# Antibody Fv variants against an HMA domain

The binder covered a largely helical face of an HMA domain-containing protein from Actinomycetota, along with neighbouring loops and part of a strand. This surface combined small and aliphatic side chains with charged ones.

Target sequence: MAVLQETIRVTGMRCERCVGRLAVALRGHEGLESATANLIGDVTLAWDEERTSREALLAALARAVFREASGASLVRE

Starting Fv: VH: EVQLVQSGAEVKKPGSSVKVSCKASGGTFRDDAISWVRQAPGQGLEWMGGILLILNYENYAQKFQGRVTITADESTSTAYMELSSLRSEDTAVYYCARVEPERGYYILSWGQGTLVTVSS VL: NFMLTQPHSVSESPGKTVTISCTRSSGSITSNDVYWYQQRPGSAPTTVIYRGDKRASGVPDRFSGSIDSSSNSASLTISGLKTEDEADYYCQSDEDGSSSLVFGGGTKLTVL

A model of the two together, with the target as the first chain:
Amino acid sequence: MAVLQETIRVTGMRCERCVGRLAVALRGHEGLESATANLIGDVTLAWDEERTSREALLAALARAVFREASGASLVRE
Amino acid sequence: EVQLVQSGAEVKKPGSSVKVSCKASGGTFRDDAISWVRQAPGQGLEWMGGILLILNYENYAQKFQGRVTITADESTSTAYMELSSLRSEDTAVYYCARVEPERGYYILSWGQGTLVTVSS
Amino acid sequence: NFMLTQPHSVSESPGKTVTISCTRSSGSITSNDVYWYQQRPGSAPTTVIYRGDKRASGVPDRFSGSIDSSSNSASLTISGLKTEDEADYYCQSDEDGSSSLVFGGGTKLTVL
Repeated sequence: MAVLQETIRVTGMRCERCVGRLAVALRGHEGLESATANLIGDVTLAWDEERTSREALLAALARAVFREASGASLVRE
Repeated sequence: EVQLVQSGAEVKKPGSSVKVSCKASGGTFRDDAISWVRQAPGQGLEWMGGILLILNYENYAQKFQGRVTITADESTSTAYMELSSLRSEDTAVYYCARVEPERGYYILSWGQGTLVTVSS
Repeated sequence: NFMLTQPHSVSESPGKTVTISCTRSSGSITSNDVYWYQQRPGSAPTTVIYRGDKRASGVPDRFSGSIDSSSNSASLTISGLKTEDEADYYCQSDEDGSSSLVFGGGTKLTVL
């Protein structure tokens, strides 16, 4: 029963029309509790870890051509 | 099929506000995209704004920016449109509509409409 | 922004064919999809054509949509006109990079 939250920067967010495509990508996703996004491509997801996963959510986004930006390639920790 | 049922007609004085409700039944409310469109007597359709519920993302026509607020209550499956600072030219039938946003925004189904009369 | 211009009214006899135009004022008609709505007197509108040429569920096949790049317009064509087709018809589009809905001014179809 734990709800996890993460903000993920995605590629593919170019305009307000992409917000509609993102809404469609998340439509009906079991275990997704809430979502928000901005036009720069920051997508904040909250989900029930017992019903879905980060990987399942990223797969849903990728099917709509939203890919997690590779921040690691631009920033070394 | 999603059905949209709106609140009843209202008579308002200039300078006041009106809040029209739009109750959705059928489907999953969180997945809905809801727009508001008005039609003055004898006139065409005019888009006011909308909300993508799953993202809580609102967008408003520039003409109404600052006077219109679109909200939703998931517990009652109801969307709202509030228009403030009413004037006589705001007399119109106000429609809520379910919108498909995938590749462009278009209306799949319409509420029955709510007549708002602003009398001086 | 752009406008969508429709004739104010058209009329035709039962059994005939009518075409209602929707002309875009700036930018290309092909930049965005075009949608058509029918509104009978006293009723809410209903969707009849989406994405330029596709009929919504339950819409008779005598309704058709088309796009003409050379005139920068979309058209709604109704063949085999019936008295029940008497209504107002609106085209609608949106602009790339915006979620704003742009409606045409509407066309009153009279079936005599």

All structures and binding effects described here were computational predictions, not measurements. Binder residues carry the label HC (heavy chain) or LC (light chain), and unlabelled residues belong to the target. Numbering runs sequentially along each chain, without an antibody scheme. Each variant was made from, and compared with, the best design up to that point, called the reference.

## 1. HC D31N

HC Asp31, in CDR-H1, lay against Arg27 and hydrogen-bonded to the backbone of Gly28. With asparagine in its place, the variant ranked far lower than the starting design. No reliable pose emerged. Since the two side chains are nearly the same size, losing the negative charge beside Arg27 was a plausible cause.

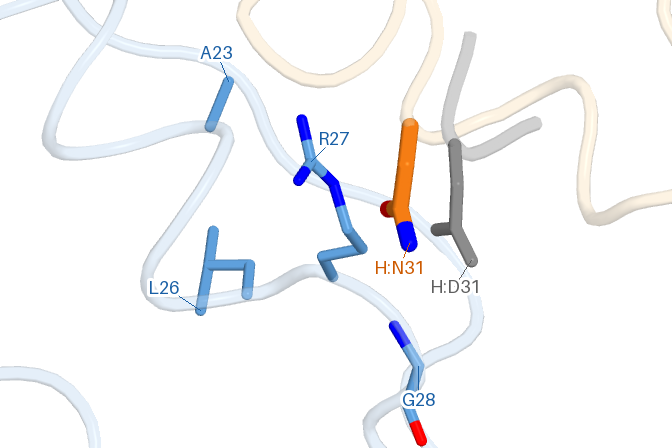
HC D31N laid onto the reference pose near Ala23, Leu26, Arg27 and Gly28, with the old side chain gray, the new one orange and target residues blue. The close-ups each come from a single predicted structure, whose polar contacts are dashed; the text counts only contacts that most of the models share.

## 2. HC D31T

Threonine replaced the same aspartate next to Arg27 and Gly28. This variant was predicted to bind far more weakly, and its placement on the target was uncertain. A neutral, branched side chain probably could not reproduce the way the carboxylate met this loop.

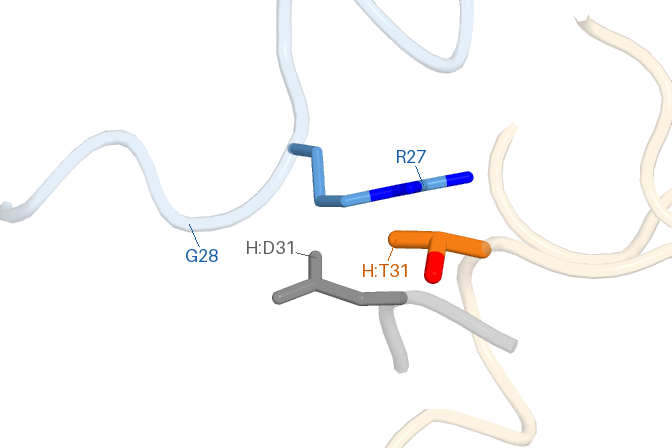
HC D31T beside target Arg27 and Gly28.

## 3. HC Y57F/LC G97S

HC Tyr57, in CDR-H2, hydrogen-bonded to Glu16 and packed against it and Val19, while LC Gly97, in CDR-L3, only grazed Cys15 and Glu16. The pair of edits was inferior by the score.

HC Phe57 touched Val19 and Leu39 but no longer Glu16, LC Ser97 brushed Glu16, and HC Pro101 lost contact with Val24. Removing the hydroxyl that bonded to Glu16 was a likely cost, although neither edit was tested alone.

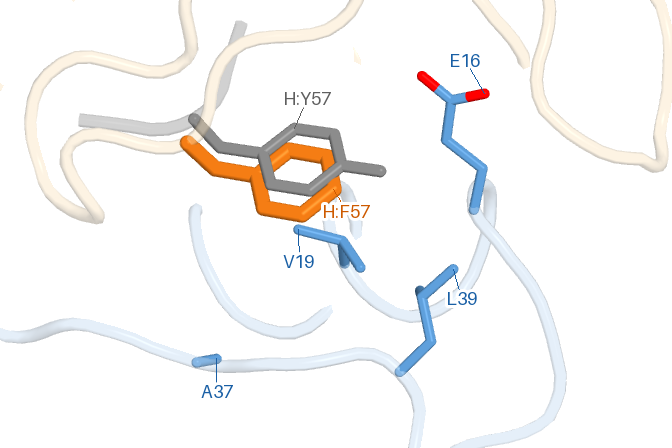
HC Y57F with target Glu16, Val19, Ala37 and Leu39.

## 4. HC E102D

HC Glu102, in CDR-H3, rested on Val24 and was shortened to aspartate. The edit was predicted to stabilize the complex, and the variant became the reference. HC Asp102 kept both the charge and the Val24 contact, so the contacts did not explain the gain.

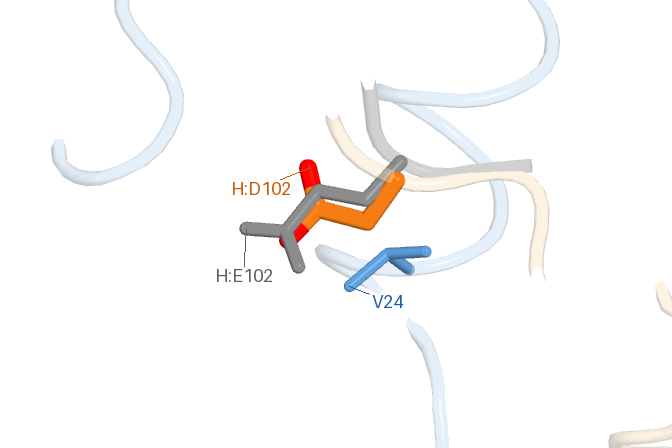
HC E102D next to target Val24.

## 5. HC R30Y

Tyrosine replaced HC Arg30, a CDR-H1 residue that hydrogen-bonded to the backbone of Leu32. The variant ranked far lower and gave no dependable binding geometry. Arginine's long, flexible side chain can bring a donor to a backbone carbonyl, which a rigid ring may have been unable to do here.

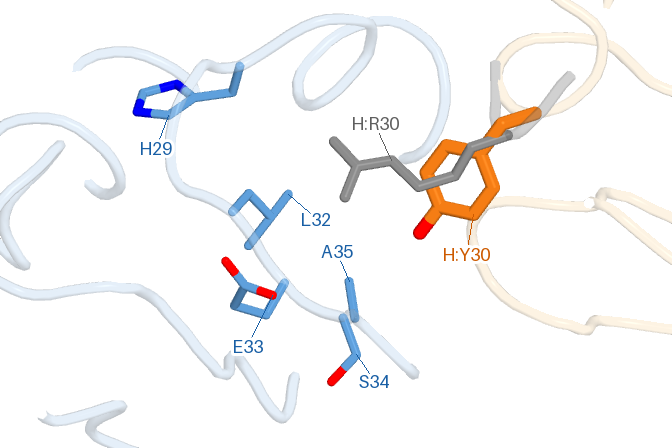
HC R30Y near target His29, Leu32, Glu33, Ser34 and Ala35.

## 6. HC L52G

HC Leu52, in CDR-H2, packed against Val19 and was changed to glycine. Much weaker binding was predicted. The complex could not be modelled with confidence, but deleting the side chain presumably left a gap in the nonpolar cover over the helix and may also have loosened the binder loop.

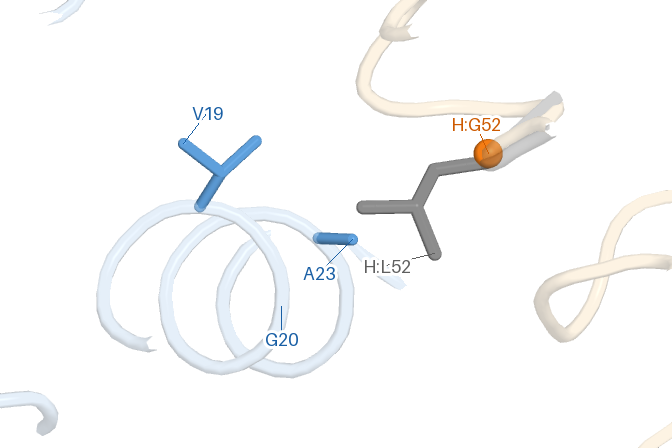
HC L52G laid onto the reference pose, with target Val19, Gly20 and Ala23.

## 7. LC G97N/S98R

In the current reference, LC Gly97 shared a backbone-to-backbone hydrogen bond with Glu16, and its CDR-L3 neighbour LC Ser98 skimmed Glu16 and Arg17. The double variant was predicted to bind more tightly, and both edits were carried forward.

LC Asn97 kept the backbone bond and added packing against Cys15, while LC Arg98 remained at the fringe of Glu16 and Arg17. Elsewhere, LC Asn32 gained a hydrogen bond to Arg17. The added contacts may have helped, but the benefit could not be assigned to either edit.

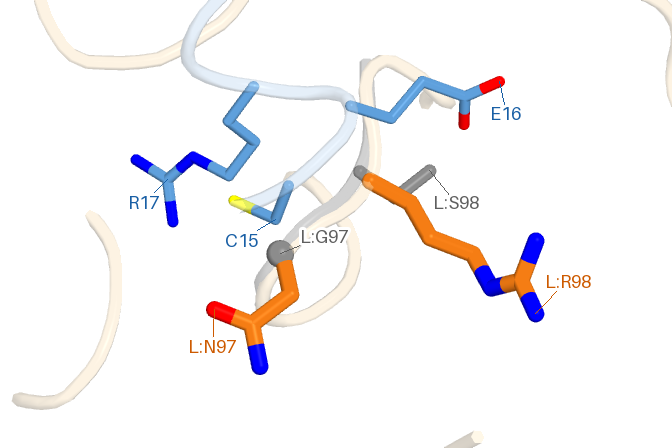
LC G97N/S98R beside target Cys15, Glu16 and Arg17.

## 8. LC N97F/S99K

LC Asn97 touched Cys15, and both it and LC Ser99 hydrogen-bonded to Glu16 through their backbones. Changing them to phenylalanine and lysine was predicted to destabilize the complex greatly.

LC Phe97 still met Cys15 and LC Lys99 lay against Glu16, but those hydrogen bonds were gone. Arg17 gained a salt bridge with LC Asp96 and lost its bond to LC Asn32. The larger side chains may have shifted CDR-L3, at a cost the new salt bridge did not repay.

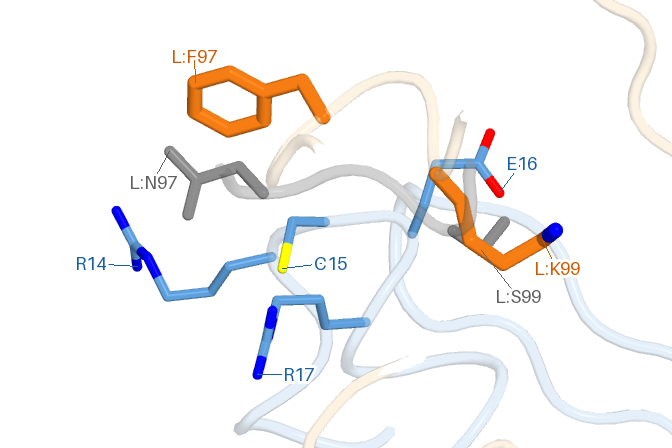
LC N97F/S99K with target Arg14, Cys15, Glu16 and Arg17.

## 9. HC L55I/E100I

HC Leu55, in CDR-H2, sat between helix and strand against Val19, Leu22, Ala23, Ala35 and Thr36. HC Glu100, in CDR-H3, formed a salt bridge with Arg27. With isoleucine at both positions, the variant was far inferior by the score.

No trustworthy pose was obtained. Branching nearer the backbone could have spoiled the fit at HC position 55, and isoleucine at HC position 100 could not form a salt bridge. Either or both may have been responsible.

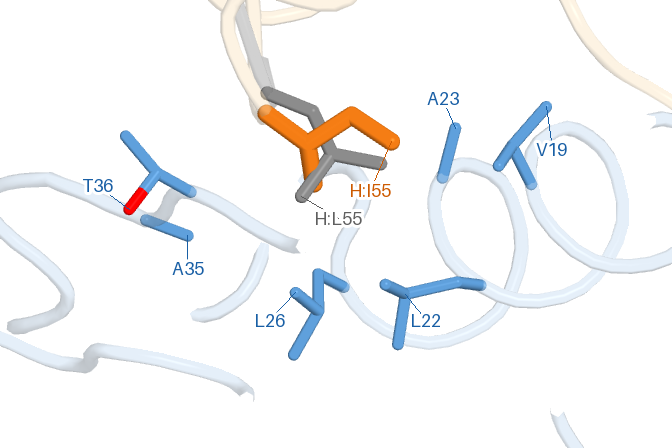
HC L55I among target Val19, Leu22, Ala23, Leu26, Ala35 and Thr36.

## 10. HC Y57E

Glutamate replaced HC Tyr57, which hydrogen-bonded to Glu16 and leaned on Val19. The variant ranked far lower, and its binding mode was unresolved. The edit probably both removed the ring's cover over Val19 and set a negative charge against Glu16.

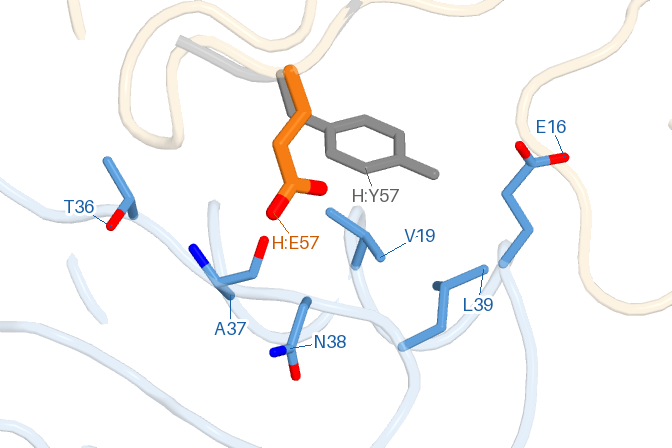
HC Y57E laid onto the reference pose, near target Glu16, Val19, Ala37 and Leu39.

## 11. HC D31Y

HC Asp31, still packed against Arg27 and bonded to the Gly28 backbone, was changed to tyrosine. A large destabilization of the complex was predicted. HC Tyr31 lay against Arg27 and Gly28 but made no hydrogen bond to them. Aromatic packing apparently could not substitute for the charge and polar contact of aspartate.

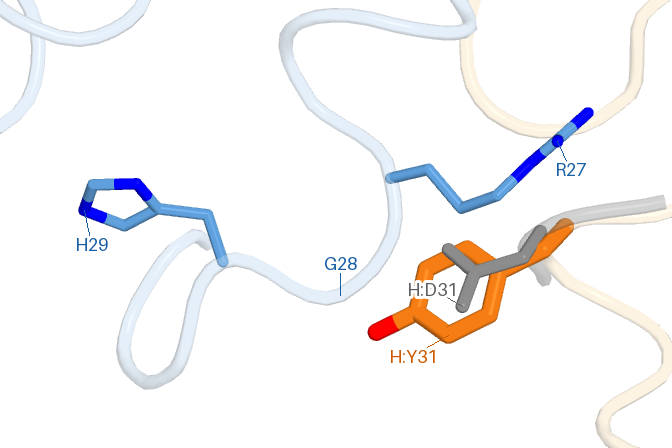
HC D31Y beside target Arg27, Gly28 and His29.

## 12. HC R103P

HC Arg103, in CDR-H3, made only glancing contact with Arg17 and was replaced by proline. The variant was superior by the score and became the reference.

HC Pro103 had no persistent contact with the target. HC Asp102 moved from Val24 to Arg21, HC Asn59 gained packing against Glu16, and LC Ser99 gained a hydrogen bond to the Glu16 backbone, while the LC Asn32 bond to Arg17 disappeared. The benefit was probably indirect: proline may have stiffened the loop in a useful shape, and removing a positive charge near Arg17 may have eased repulsion.

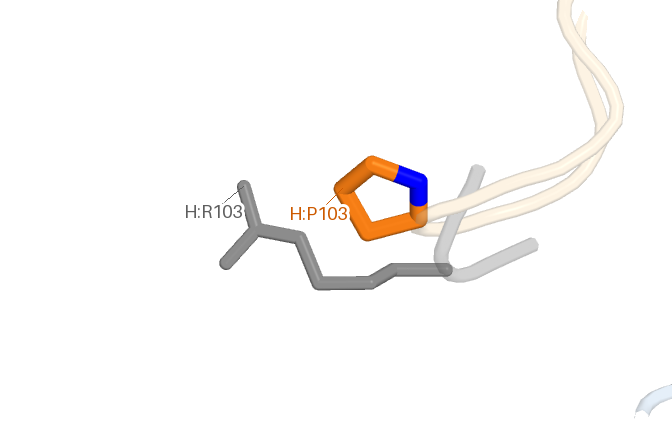
HC R103P, with no target residue close enough to be drawn.

## 13. HC D102G

HC Asp102, now resting against Arg21, was reduced to glycine. The Fv was predicted to bind far more weakly. HC Gly102 lost Arg21 and scarcely reached Val24. The loss of an acid beside the arginine was a likely reason, perhaps compounded by a more flexible CDR-H3.

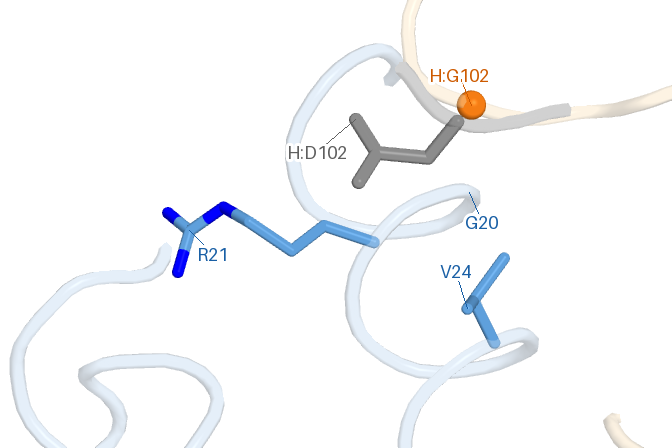
HC D102G with target Gly20, Arg21 and Val24.

## 14. HC I54W

Tryptophan replaced HC Ile54, which packed from CDR-H2 onto Ala23 and Leu26. This variant ranked far lower and could not be placed reliably on the target. The indole was probably too bulky for a position so close to the helix.

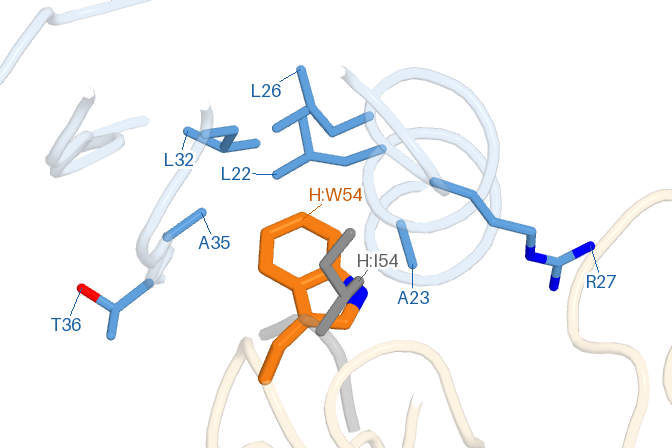
HC I54W near target Leu22, Ala23, Leu26, Arg27 and Leu32.

## 15. HC G104E

HC Gly104, in CDR-H3, lightly touched Arg17 and was changed to glutamate. The edit was predicted to destabilize the complex.

HC Glu104 remained marginal to Arg17 and formed no salt bridge. HC Leu52 gained contact with Ala23, and HC Asp102 with Val24. These contacts did not account for the decline, though the loop may have needed the backbone freedom of glycine.

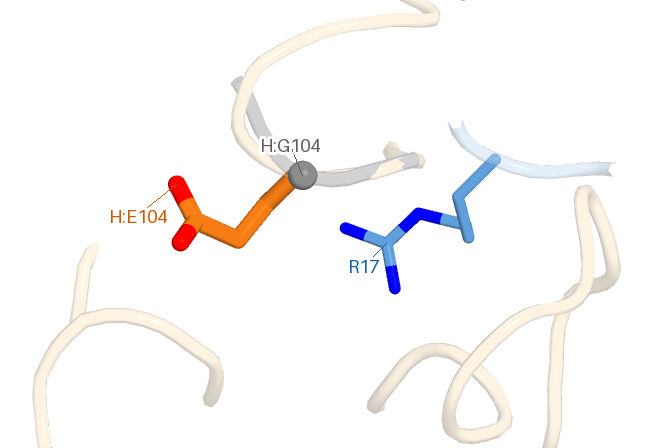
HC G104E next to target Arg17.

## 16. HC D31S

Serine replaced HC Asp31, the partner of Arg27 and the Gly28 backbone. The variant ranked lower, and the reference was retained.

HC Ser31 kept the Arg27 packing but lost the Gly28 bond. HC Arg30 gained packing against Glu33 and a hydrogen bond to its backbone, while LC Ser99 stopped packing against Glu16. As with asparagine, threonine and tyrosine, the missing carboxylate was the likely cost, perhaps softened here by the new HC Arg30 contacts.

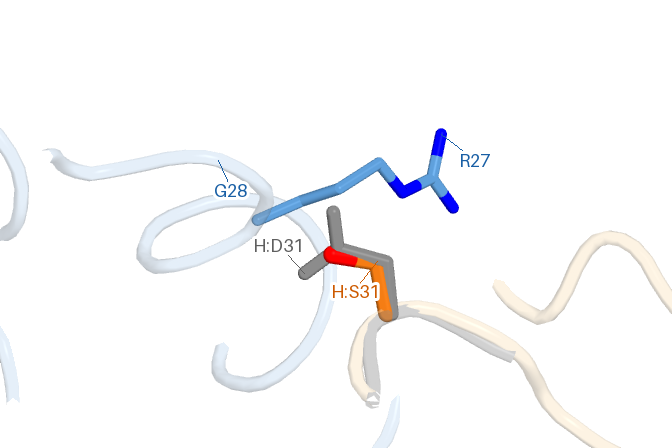
HC D31S beside target Arg27 and Gly28.

## The best design

Variant 12 was the best overall. It carried HC E102D/R103P and LC G97N/S98R, had a confidently modelled interface, and was predicted to bind far more tightly than the starting Fv.

Final Fv: VH: EVQLVQSGAEVKKPGSSVKVSCKASGGTFRDDAISWVRQAPGQGLEWMGGILLILNYENYAQKFQGRVTITADESTSTAYMELSSLRSEDTAVYYCARVEPDPGYYILSWGQGTLVTVSS VL: NFMLTQPHSVSESPGKTVTISCTRSSGSITSNDVYWYQQRPGSAPTTVIYRGDKRASGVPDRFSGSIDSSSNSASLTISGLKTEDEADYYCQSDEDNRSSLVFGGGTKLTVL

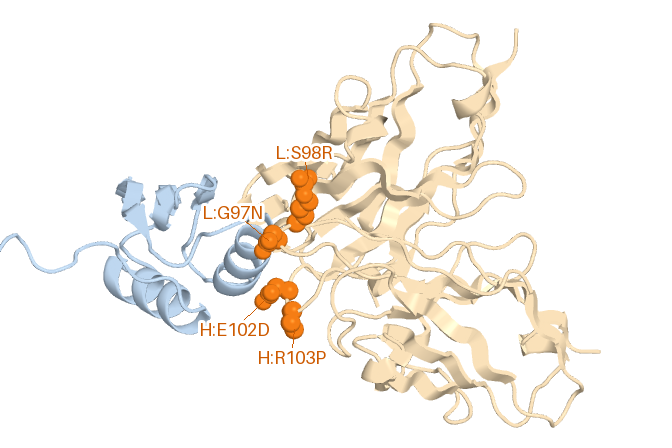
The whole final complex, with the target pale blue, the binder pale orange and the side chains that differ from the start as orange spheres.

## What this target wants from a binder

The predictions favored an aliphatic centre, with HC Leu52, Ile54 and Leu55 covering the helix around Val19 and Ala23, and HC Pro101 lying over Gly20 and Val24.

Around that centre they favored acids facing the target's arginines: HC Asp31 and HC Glu100 at Arg27, HC Asp102 at Arg21, and LC Asp94, which was never varied, at Arg17. The evidence was clearest at HC positions 31 and 102, where aspartate outranked every alternative tried.

At the rim, the preferred design hydrogen-bonded to the Leu32 backbone through HC Arg30, and to Glu16 through HC Tyr57, LC Asn97 and LC Ser99. Within CDR-H3, HC Pro103 and Gly104 were favored despite little direct contact, possibly for their effect on loop shape.

The predictions argued against hollowing out or crowding the nonpolar centre, placing an acid beside Glu16, removing the aspartates next to Arg21 and Arg27, and trading hydrogen bonds at the rim for bulkier packing.